The target was a DUF3194 domain-containing protein from Thermofilaceae.

Target sequence: MSRPYFDGVVDLVLQYILKRVEEELPHDPSLQVAVSISMGEDWPYEFSIEVQLDSRVYDRERLEKTVNKIIEEAVKIAEKALREKGLAPLP

Starting antibody Fv, numbered sequentially along each chain: VH: EVQLLESGGGLEQPGGSLRLSCVVSGFTISNYGMNWVRQAPGKGLEWVAIIMGPEGLTYHADSVKGRFTISRDDSKNTLFLQMNNLRAEDTAVYYCTTRFLDDDDILKDFWGQGTLVTVSS VL: DIVMTQSPLSLPVSPGEPASISCRSTQSLKYMRNSYLDWYLQKPGQSPQLLIYLASKRFSGVPDRFSGSGSGTYFTLKISRVEAEDFGVYYCVQRLMPSRTFGQGTKLEIK

Computed backbone of the complex, before any changes:
């Protein structure tokens, strides 16, 4: 059996994260953003999101708060999209 | 008002067949996962099969795979379990059951009253 | 399949006493941010009734003396003060996989 295709969900979540980071941490040319999105091999296809931020303007507390907030938002978007494709556990 | 009404149970011999029905009112079954769960006399609950989503994806327990087929008729809002090559260990009360979040994100959990299947020589 | 193991299988208690039932799975039930573990009560002659969903969330109408906890592979249902209507058989069930699996059941019975 072929592996399910997830690229639409990955792209949706990535674009959401990048947009939200810029909204929450504007005007910082030193800001470095690393996003890692992965899917499990088999059902349940676990959708993992990691976000790392580095800045010379914003302190660690602000960066961690922003990461946690955005990840929580992104997880909800991912779960909804995956359920609509039949690729996530039902509630 | 929501109702799940099972029927079609009865006495069969090993190797025989039965078809169980669950007539549903109060919601549209094709929108949600619909399950069969069985309980042998004096024993615990055992999941049998699920049909879910508009495309009707199905999964069956290993103990019934190849012998039982879950299906539905969306025009009649009715869930079915076709049971072939019955064995004594299939003797149980069979429940139809579902769970979903409604439009207001309120969890619903519904079970029928069950229909008895007895497989005996 | 994911195997669910309940302990104890029989739990005699007197009304007014606390009760605690455990459930262990052979693999994690966590998906994203939730654990897909429910608790049901089946009273004699009745269909199962949902008590707790997603490990710790109380279903509508369930008294607050019922609480669920745990994550991953180990889960606990607690009753702070057993009432007469609480006697029956308690089941945990995993809903992570489309192939649901139930624990063996714990019979809560009058001591």
């Amino acid at each position: 059996m072929s592996r399910p295709y997830f690229d639409g969900v990955v792209d949706l979540v990535l674009q959401y994260i990048l947009k939200r980071v810029e909204e929450e941490l504007p005007h910082d040319p030193s800001l470095q953003v690393a996003v890692s999105i992965s899917m499990g091999e088999d059902w349940p296809y676990e959708f993992s999101i990691e976000v790392q931020l580095d800045s010379r303007v914003y302190d660690r507390e602000r960066l961690e708060k922003t990461v946690n907030k955005i990840i929580e938002e992104a997880v909800k978007i991912a779960e909804k999209a995956l359920r609509e494709k039949g690729l996530a556990p039902l509630p | 008002e929501v109702q799940l009404l099972e029927s079609g149970g009865g006495l069969e011999q090993p190797g025989g067949s039965l078809r169980l029905s669950c007539v549903v009112s109060g919601f549209t079954i094709s929108n949600y996962g619909m399950n069969w769960v069985r309980q042998a006399p004096g024993k615990g609950l055992e999941w049998v099969a699920i049909i879910m989503g508009p495309e009707g994806l199905t999964y069956h327990a290993d103990s019934v795979k190849g012998r039982f087929t879950i299906s539905r008729d969306d025009s009649k809002n009715t869930l079915f379990l076709q049971m072939n090559n019955l064995r004594a260990e299939d003797t149980a009360v069979y429940y139809c059951t579902t769970r979903f979040l409604d439009d207001d994100d309120i969890l619903k959990d519904f079970w029928g009253q069950g229909t008895l299947v007895t497989v005996s020589s | 399949d994911i195997v669910m193991t309940q302990s104890p299988l029989s739990l005699p208690v007197s009304p007014g006493e606390p009760a605690s039932i455990s459930c262990r799975s052979t693999q994690s039930l966590k998906y994203m941010r939730n654990s897909y573990l429910d608790w049901y009560l089946q009273k004699p002659g009745q269909s199962p009734q949902l008590l707790i969903y997603l490990a710790s969330k109380r279903f509508s109408g369930v008294p607050d003396r019922f609480s669920g906890s745990g994550s991953g592979t180990y889960f606990t249902l607690k009753i702070s003060r057993v009432e007469a209507e609480d006697f029956g058989v308690y089941y945990c069930v995993q809903r992570l996989m489309p192939s649901r699996t139930f624990g063996q059941g714990t019979k809560l019975e009058i001591k």

The structures and outcomes that follow are computational, with each verdict decided by a prediction rather than an assay.

## Variant 1: light L96I

In the prediction, light L96I appeared to make little difference. Isoleucine at this CDR-L3 position packed against target P44 and kept the backbone hydrogen bond to target W43, just as leucine had. A bond made by the main chain need not depend on the side chain, which may explain the tolerance. The starting design remained the reference, the best design so far.

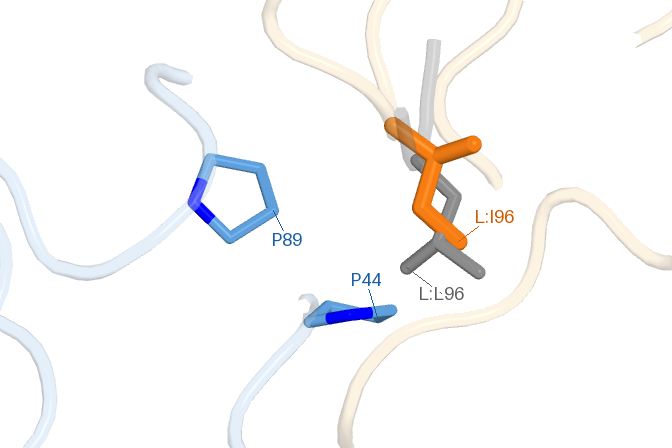
Light L96I near target P44 and P89, with the old side chain in gray, the new one in orange and the target residues in blue. In every panel, a dashed line is a polar contact in that particular model; some don't hold up in repeat predictions, and the text doesn't count them.

## Variant 2: light L96H

The model suggested that light L96H did not appreciably affect recognition of the target. Histidine, although aromatic and more polar, preserved both the backbone bond to target W43 and the contact with P44. The position therefore seemed not to require an aliphatic side chain, but leucine was retained.

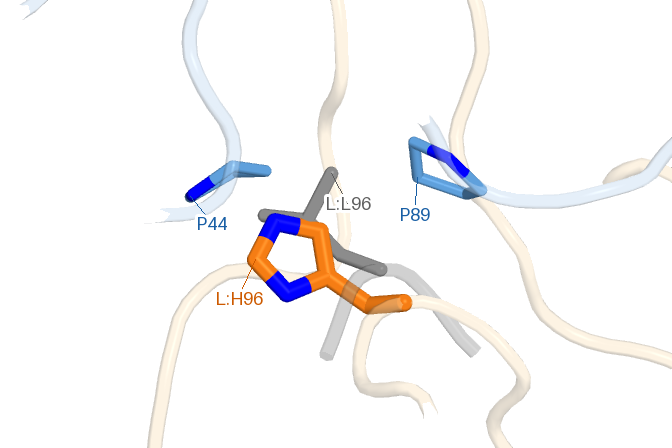
Light L96H beside target P44 and P89.

## Variant 3: light Y31S, Y36W and L96I

Binding was modelled for light Y31S, Y36W and L96I, which together weakened it. In CDR-L1, Y31 had lain against target P44, E46, A88 and P89, and Y36 against P89. The variant could not be placed reliably on the target. Since L96I was neutral alone, suspicion fell on the lost ring at position 31 or the enlarged one at 36.

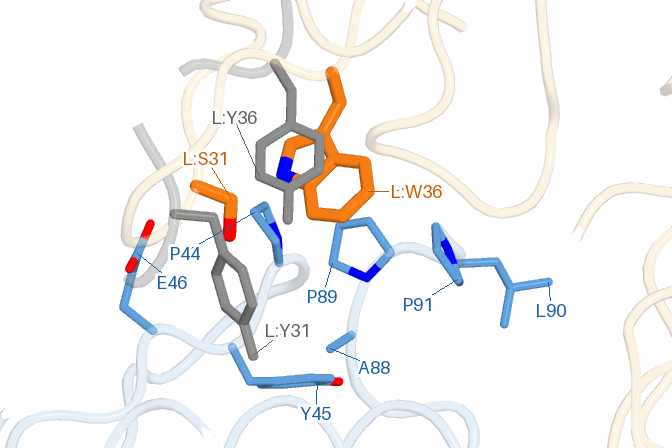
Light Y31S and Y36W with target P44 to E46 and A88 to P91.

## Variant 4: light M32F and L96R

The predicted effect of light M32F with L96R on binding was negative. M32, in CDR-L1, had packed against target F47 on a strand and V75 and E79 on a helix, while light L96 met target W43 and P44. No dependable arrangement emerged for the variant. A rigid ring may have fitted less well than flexible methionine, or the arginine may have been unwelcome.

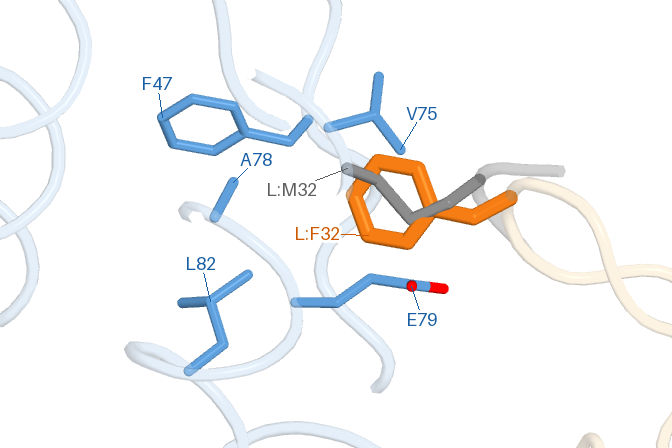
Light M32F among target F47, V75, A78, E79 and L82.

## Variant 5: light Y31T and Y36D

The variant carrying light Y31T and Y36D was predicted to associate far less readily than the reference. It lacked both tyrosines that had met target P89, and its position on the target was uncertain. Aromatic rings stack well on proline, so replacing them with small polar or charged groups plausibly removed important packing, although their separate costs were not resolved.

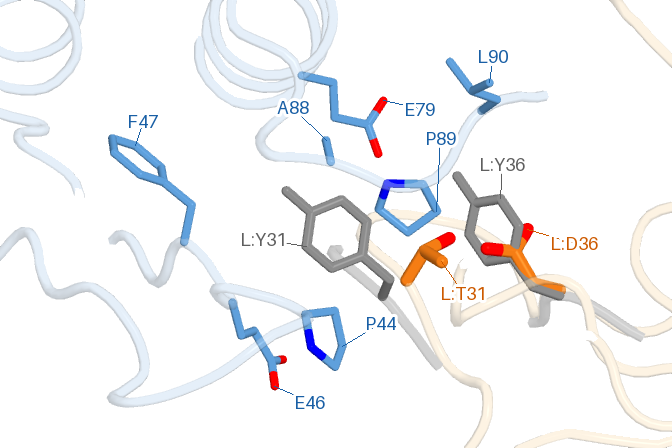
Light Y31T and Y36D laid onto the earlier design's pose, near target residues including P44, E46, A88 and P89.

## Variant 6: heavy Y32H

For heavy Y32H, predicted binding moved in neither direction. This CDR-H1 position made no persistent contact with the target as either tyrosine or histidine, consistent with the neutral result. The substitution was not kept.

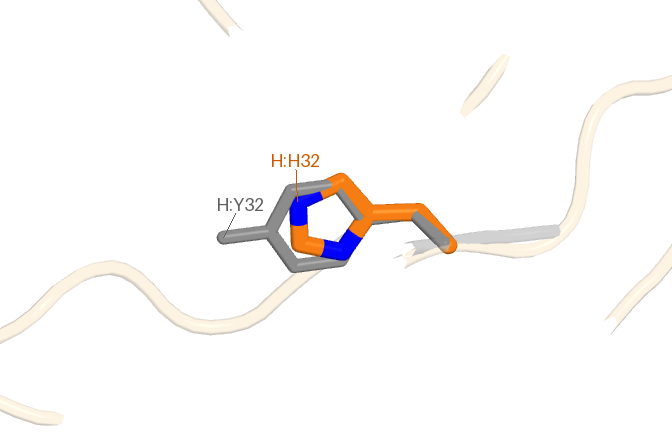
Heavy Y32H, with the old binder laid onto the new pose and no target residue near enough to be drawn.

## Variant 7: heavy G33Y and light P98G

Heavy G33Y with light P98G looked like a step backward in the prediction. Heavy G33, in CDR-H1, had only grazed target L90, whereas light P98, in CDR-L3, rested on target W43. The variant gave no trustworthy complex. Crowding by the new tyrosine and loosening of CDR-L3 by glycine were both possible causes.

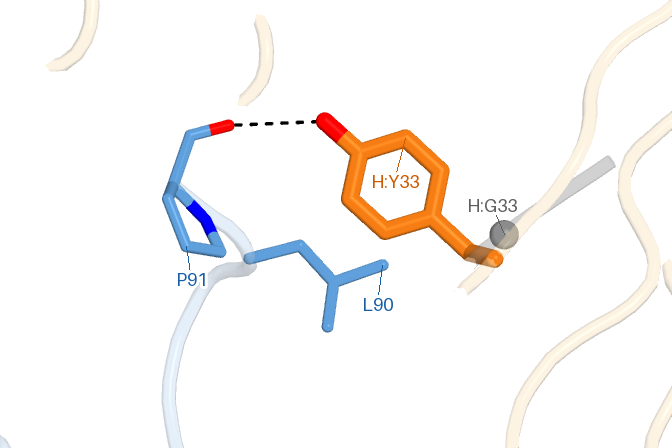
Heavy G33Y near target L90 and P91.

## Variant 8: light N34S

According to the model, light N34S left recognition of the target essentially unchanged. The CDR-L1 asparagine had made only marginal contact with target E79, and the shorter serine made none that lasted. Apparently there was little to lose, and the reference kept its asparagine.

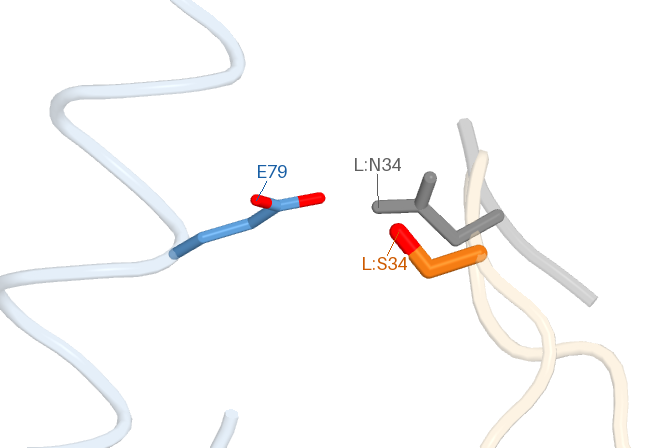
Light N34S beside target E79.

## Variant 9: light M97V

Binding was computed for light M97V, which reduced it. This CDR-L3 methionine had packed against target W43, and with valine the binder could no longer be positioned with confidence. A short, β-branched side chain may have failed to reach the tryptophan or may have altered the shape of the loop.

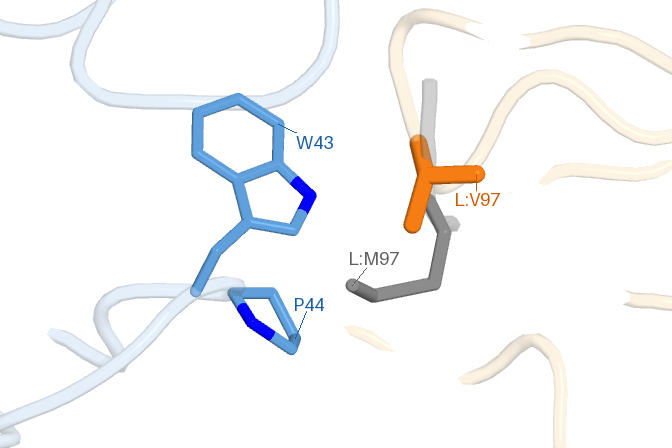
Light M97V with target W43 and P44.

## Variant 10: light M32L

The effect of light M32L on predicted binding was neutral. Leucine kept the contacts with target F47 and E79 but lost V75, while light N34 gained a hydrogen bond to target E79. These changes may have offset each other. Leucine thus seemed an adequate substitute, though methionine stayed in the reference.

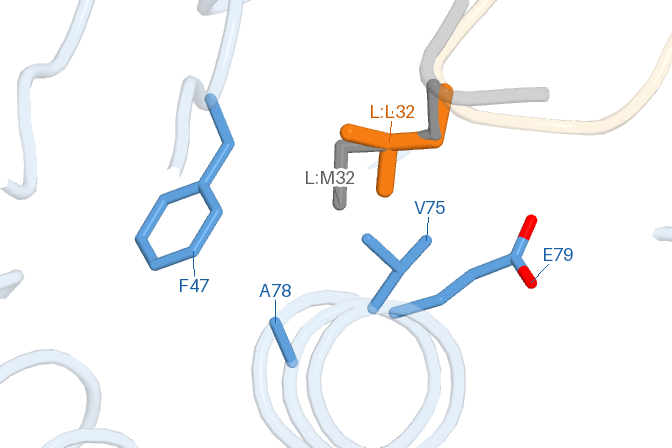
Light M32L among target F47, V75, A78 and E79.

## Variant 11: heavy R99D, light Y31W and Y36R

With heavy R99D and light Y31W and Y36R, the binder was expected to associate less readily than the reference. Heavy R99, in CDR-H3, had packed against target P91, and both light-chain tyrosines against target P89. The new contacts could not be established reliably. A charge reversal, a larger ring and a new positive charge arrived together, so none could be blamed individually.

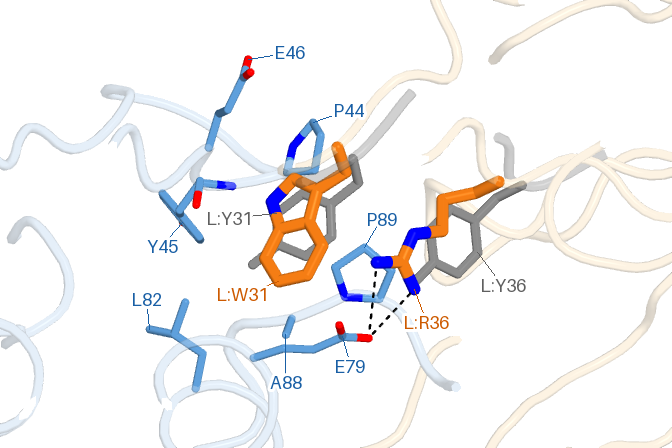
Light Y31W and Y36R near target residues including P44, Y45, E79 and P89.

## Variant 12: light D38N

For light D38N, predicted binding moved upward. The CDR-L1 aspartate had made no stable target contact, and asparagine only brushed target P91. The larger changes lay nearby: light Y36 and Y53 gained packing against target P91, and light N34 formed a hydrogen bond to target E79. Because P91 ends the modelled target chain, removing a negative charge may have eased the approach of its terminal carboxylate. This variant became the reference.

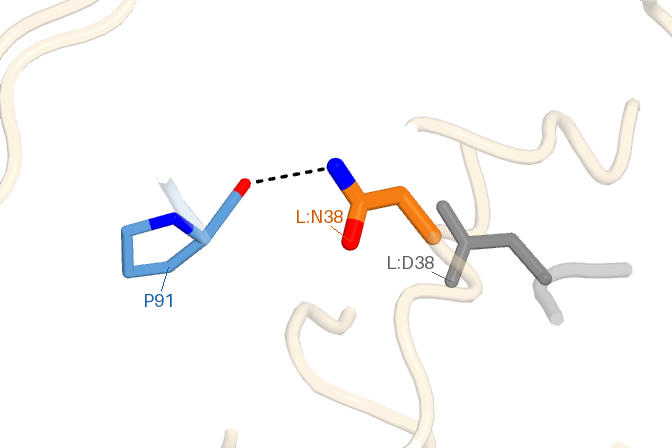
Light D38N beside target P91.

## Variant 13: light Y36L and N38F

Light Y36L with N38F appeared to be a large setback for predicted binding. In the reference, light Y36 formed a hydrogen bond to target R83 and lay along P89, L90 and P91, whereas leucine retained only P89. Light Y31 also lost its packing and hydrogen bond with target Y45, and light N34 its bond to target E79.

New packing arose between light F38 and target P91, heavy M52 and target W43, and light Y31 and M32 and target E46, but it did not compensate. The pattern suggested that the target had shifted, giving up specific hydrogen bonds for less useful contacts.

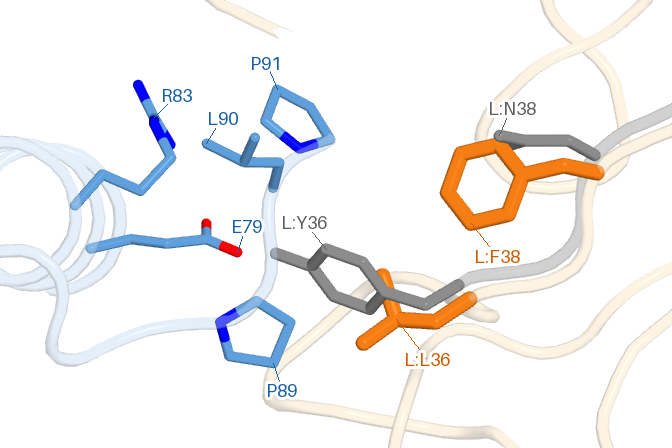
Light Y36L and N38F with target E79, R83 and P89 to P91.

## Variant 14: light N34Y and P98R

The model indicated that light N34Y with P98R enhanced recognition of the target. Tyrosine replaced the hydrogen bond to target E79 with packing, and arginine took over the contact that proline had made with target W43. Light M97 additionally reached target P44, although light R33 came close to the like charge of target K76.

The broader tyrosine surface may have helped, as may the tendency of arginine to lie against tryptophan rings, but neither substitution was tested alone. Both were carried forward in the new reference.

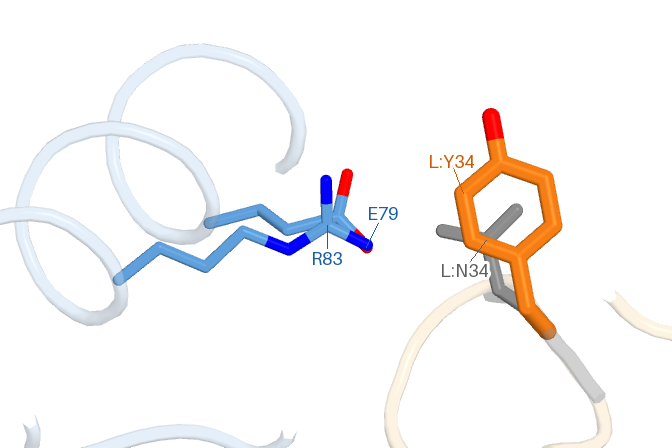
Light N34Y near target E79 and R83.

## Variant 15: heavy L101G, light Y36Q and R98Q

Binding was predicted for heavy L101G with light Y36Q and R98Q, which impaired it severely. Heavy L101, in CDR-H3, had packed against target P91, light Y36 had engaged target R83 and P89 to P91, and light R98 had rested on target W43. No convincing placement was found for the variant. Reducing the packing surface at three sites probably cost too much, and this was another setback involving light Y36.

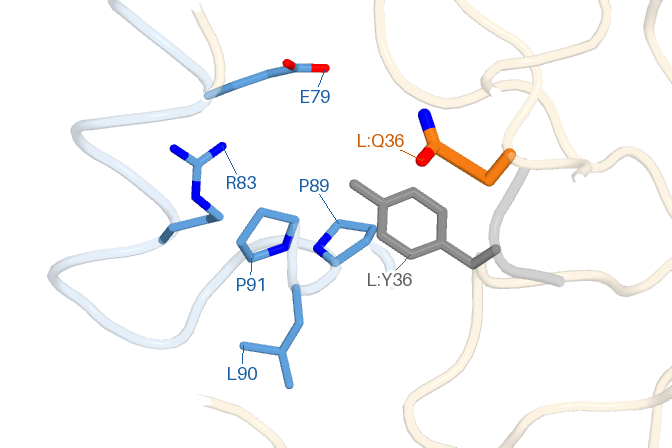
Light Y36Q with target E79, R83 and P89 to P91.

## Variant 16: heavy M52L and light M97Q

The computed effect of heavy M52L with light M97Q on binding was neutral. Heavy position 52, in CDR-H2, had no consistent contact in either the reference or the variant. Light Q97 only skimmed target W43 and P44, where methionine had packed. Set beside the earlier valine result, this hinted that a long side chain without β-branching mattered more than close packing, although the backgrounds differed. Neither substitution was kept.

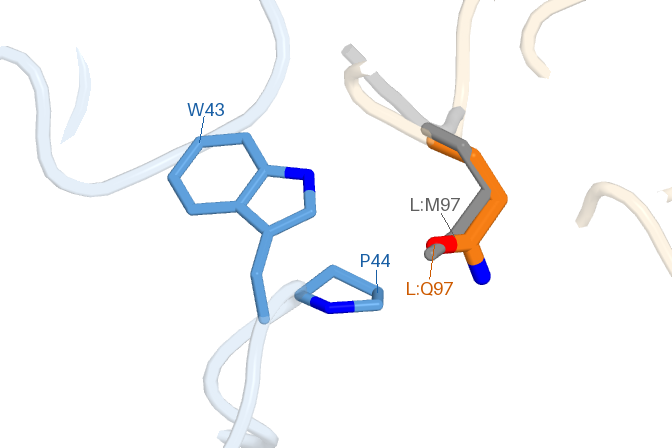
Light M97Q beside target W43 and P44.

## Variant 17: heavy Y32L and K108F, light R95S

With heavy Y32L and K108F and light R95S, predicted binding rose. Neither heavy-chain position held a lasting target contact before or after. In CDR-L3, serine kept the hydrogen bond to the backbone of target L90 but gave up the bond and packing that arginine had made with P91. Heavy R99 and L107 now packed against that proline.

The smaller residue may have made room for CDR-H3 to close on the end of the target, though indirect effects of the heavy-chain substitutions could not be excluded. All three entered the reference.

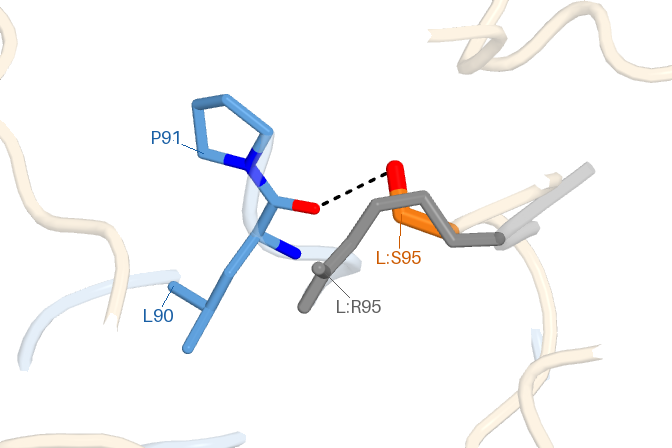
Light R95S near target L90 and P91.

## Variant 18: heavy L107F, light Y31S and N38E

Heavy L107F with light Y31S and N38E looked like a loss in predicted binding. Light Y31 had packed against target P44, Y45, A88 and P89 and bonded to the Y45 backbone, whereas serine offered only a hydrogen bond to target E46. Heavy F107 met target L90 instead of P91, and light E38 made no sustained contact. Heavy R99 also lost its packing against target P91, as did light M32 and R33 against target E79.

The missing ring and the restored negative charge were both plausible causes, in keeping with variants 3 and 12, but the bulkier F107 may have contributed. The reference was unchanged.

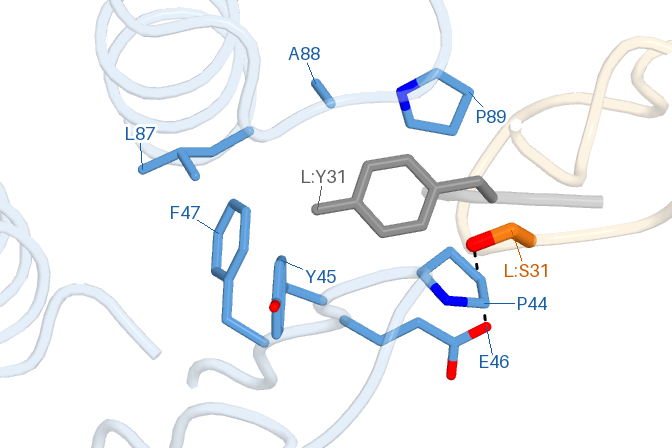
Light Y31S with target P44 to F47 and L87 to P89.

## The resulting design and the target's preferences

The best design was variant 17, which was predicted to bind far better than the starting antibody. It carried light N34Y, D38N, R95S and P98R together with heavy Y32L and K108F, and its interface was modelled with moderate confidence.

Final sequence: VH: EVQLLESGGGLEQPGGSLRLSCVVSGFTISNLGMNWVRQAPGKGLEWVAIIMGPEGLTYHADSVKGRFTISRDDSKNTLFLQMNNLRAEDTAVYYCTTRFLDDDDILFDFWGQGTLVTVSS VL: DIVMTQSPLSLPVSPGEPASISCRSTQSLKYMRYSYLNWYLQKPGQSPQLLIYLASKRFSGVPDRFSGSGSGTYFTLKISRVEAEDFGVYYCVQSLMRSRTFGQGTKLEIK

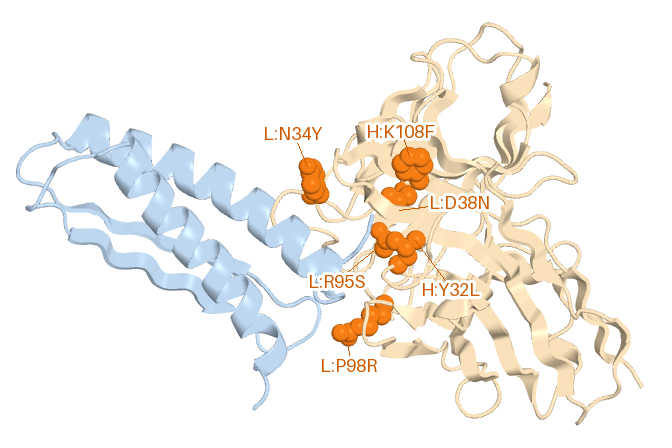
The whole final complex, with the target in pale blue, the binder in pale orange and the side chains that differ from the start as orange spheres.

The predictions favored a binder that enclosed target P89 to P91 while also holding the W43 to Y45 loop and the helix around E79. Tyrosine was preferred at light 31, where it bridged the two target loops, and at light 36, where it joined proline packing to a hydrogen bond with target R83. Every variant that replaced either fared worse, although always alongside other substitutions. Around target P91, the favored arrangement was a neutral asparagine at light 38, the only gain traced to a single substitution, with packing from heavy R99, L101 and L107. A small serine at light 95, bonded to the target L90 backbone, belonged to the best combination.

Against the helix, methionine or leucine suited light 32, light R33 formed a salt bridge with target E79, and tyrosine at light 34 was favored jointly with arginine at light 98, which lay on target W43. Beside that tryptophan, light 96 bonded through its backbone and accepted leucine, isoleucine or histidine, while light 97 accepted methionine or glutamine. The predictions argued against valine at light 97, against acidic residues near target P91, and most consistently against giving up the tyrosines at light 31 and 36.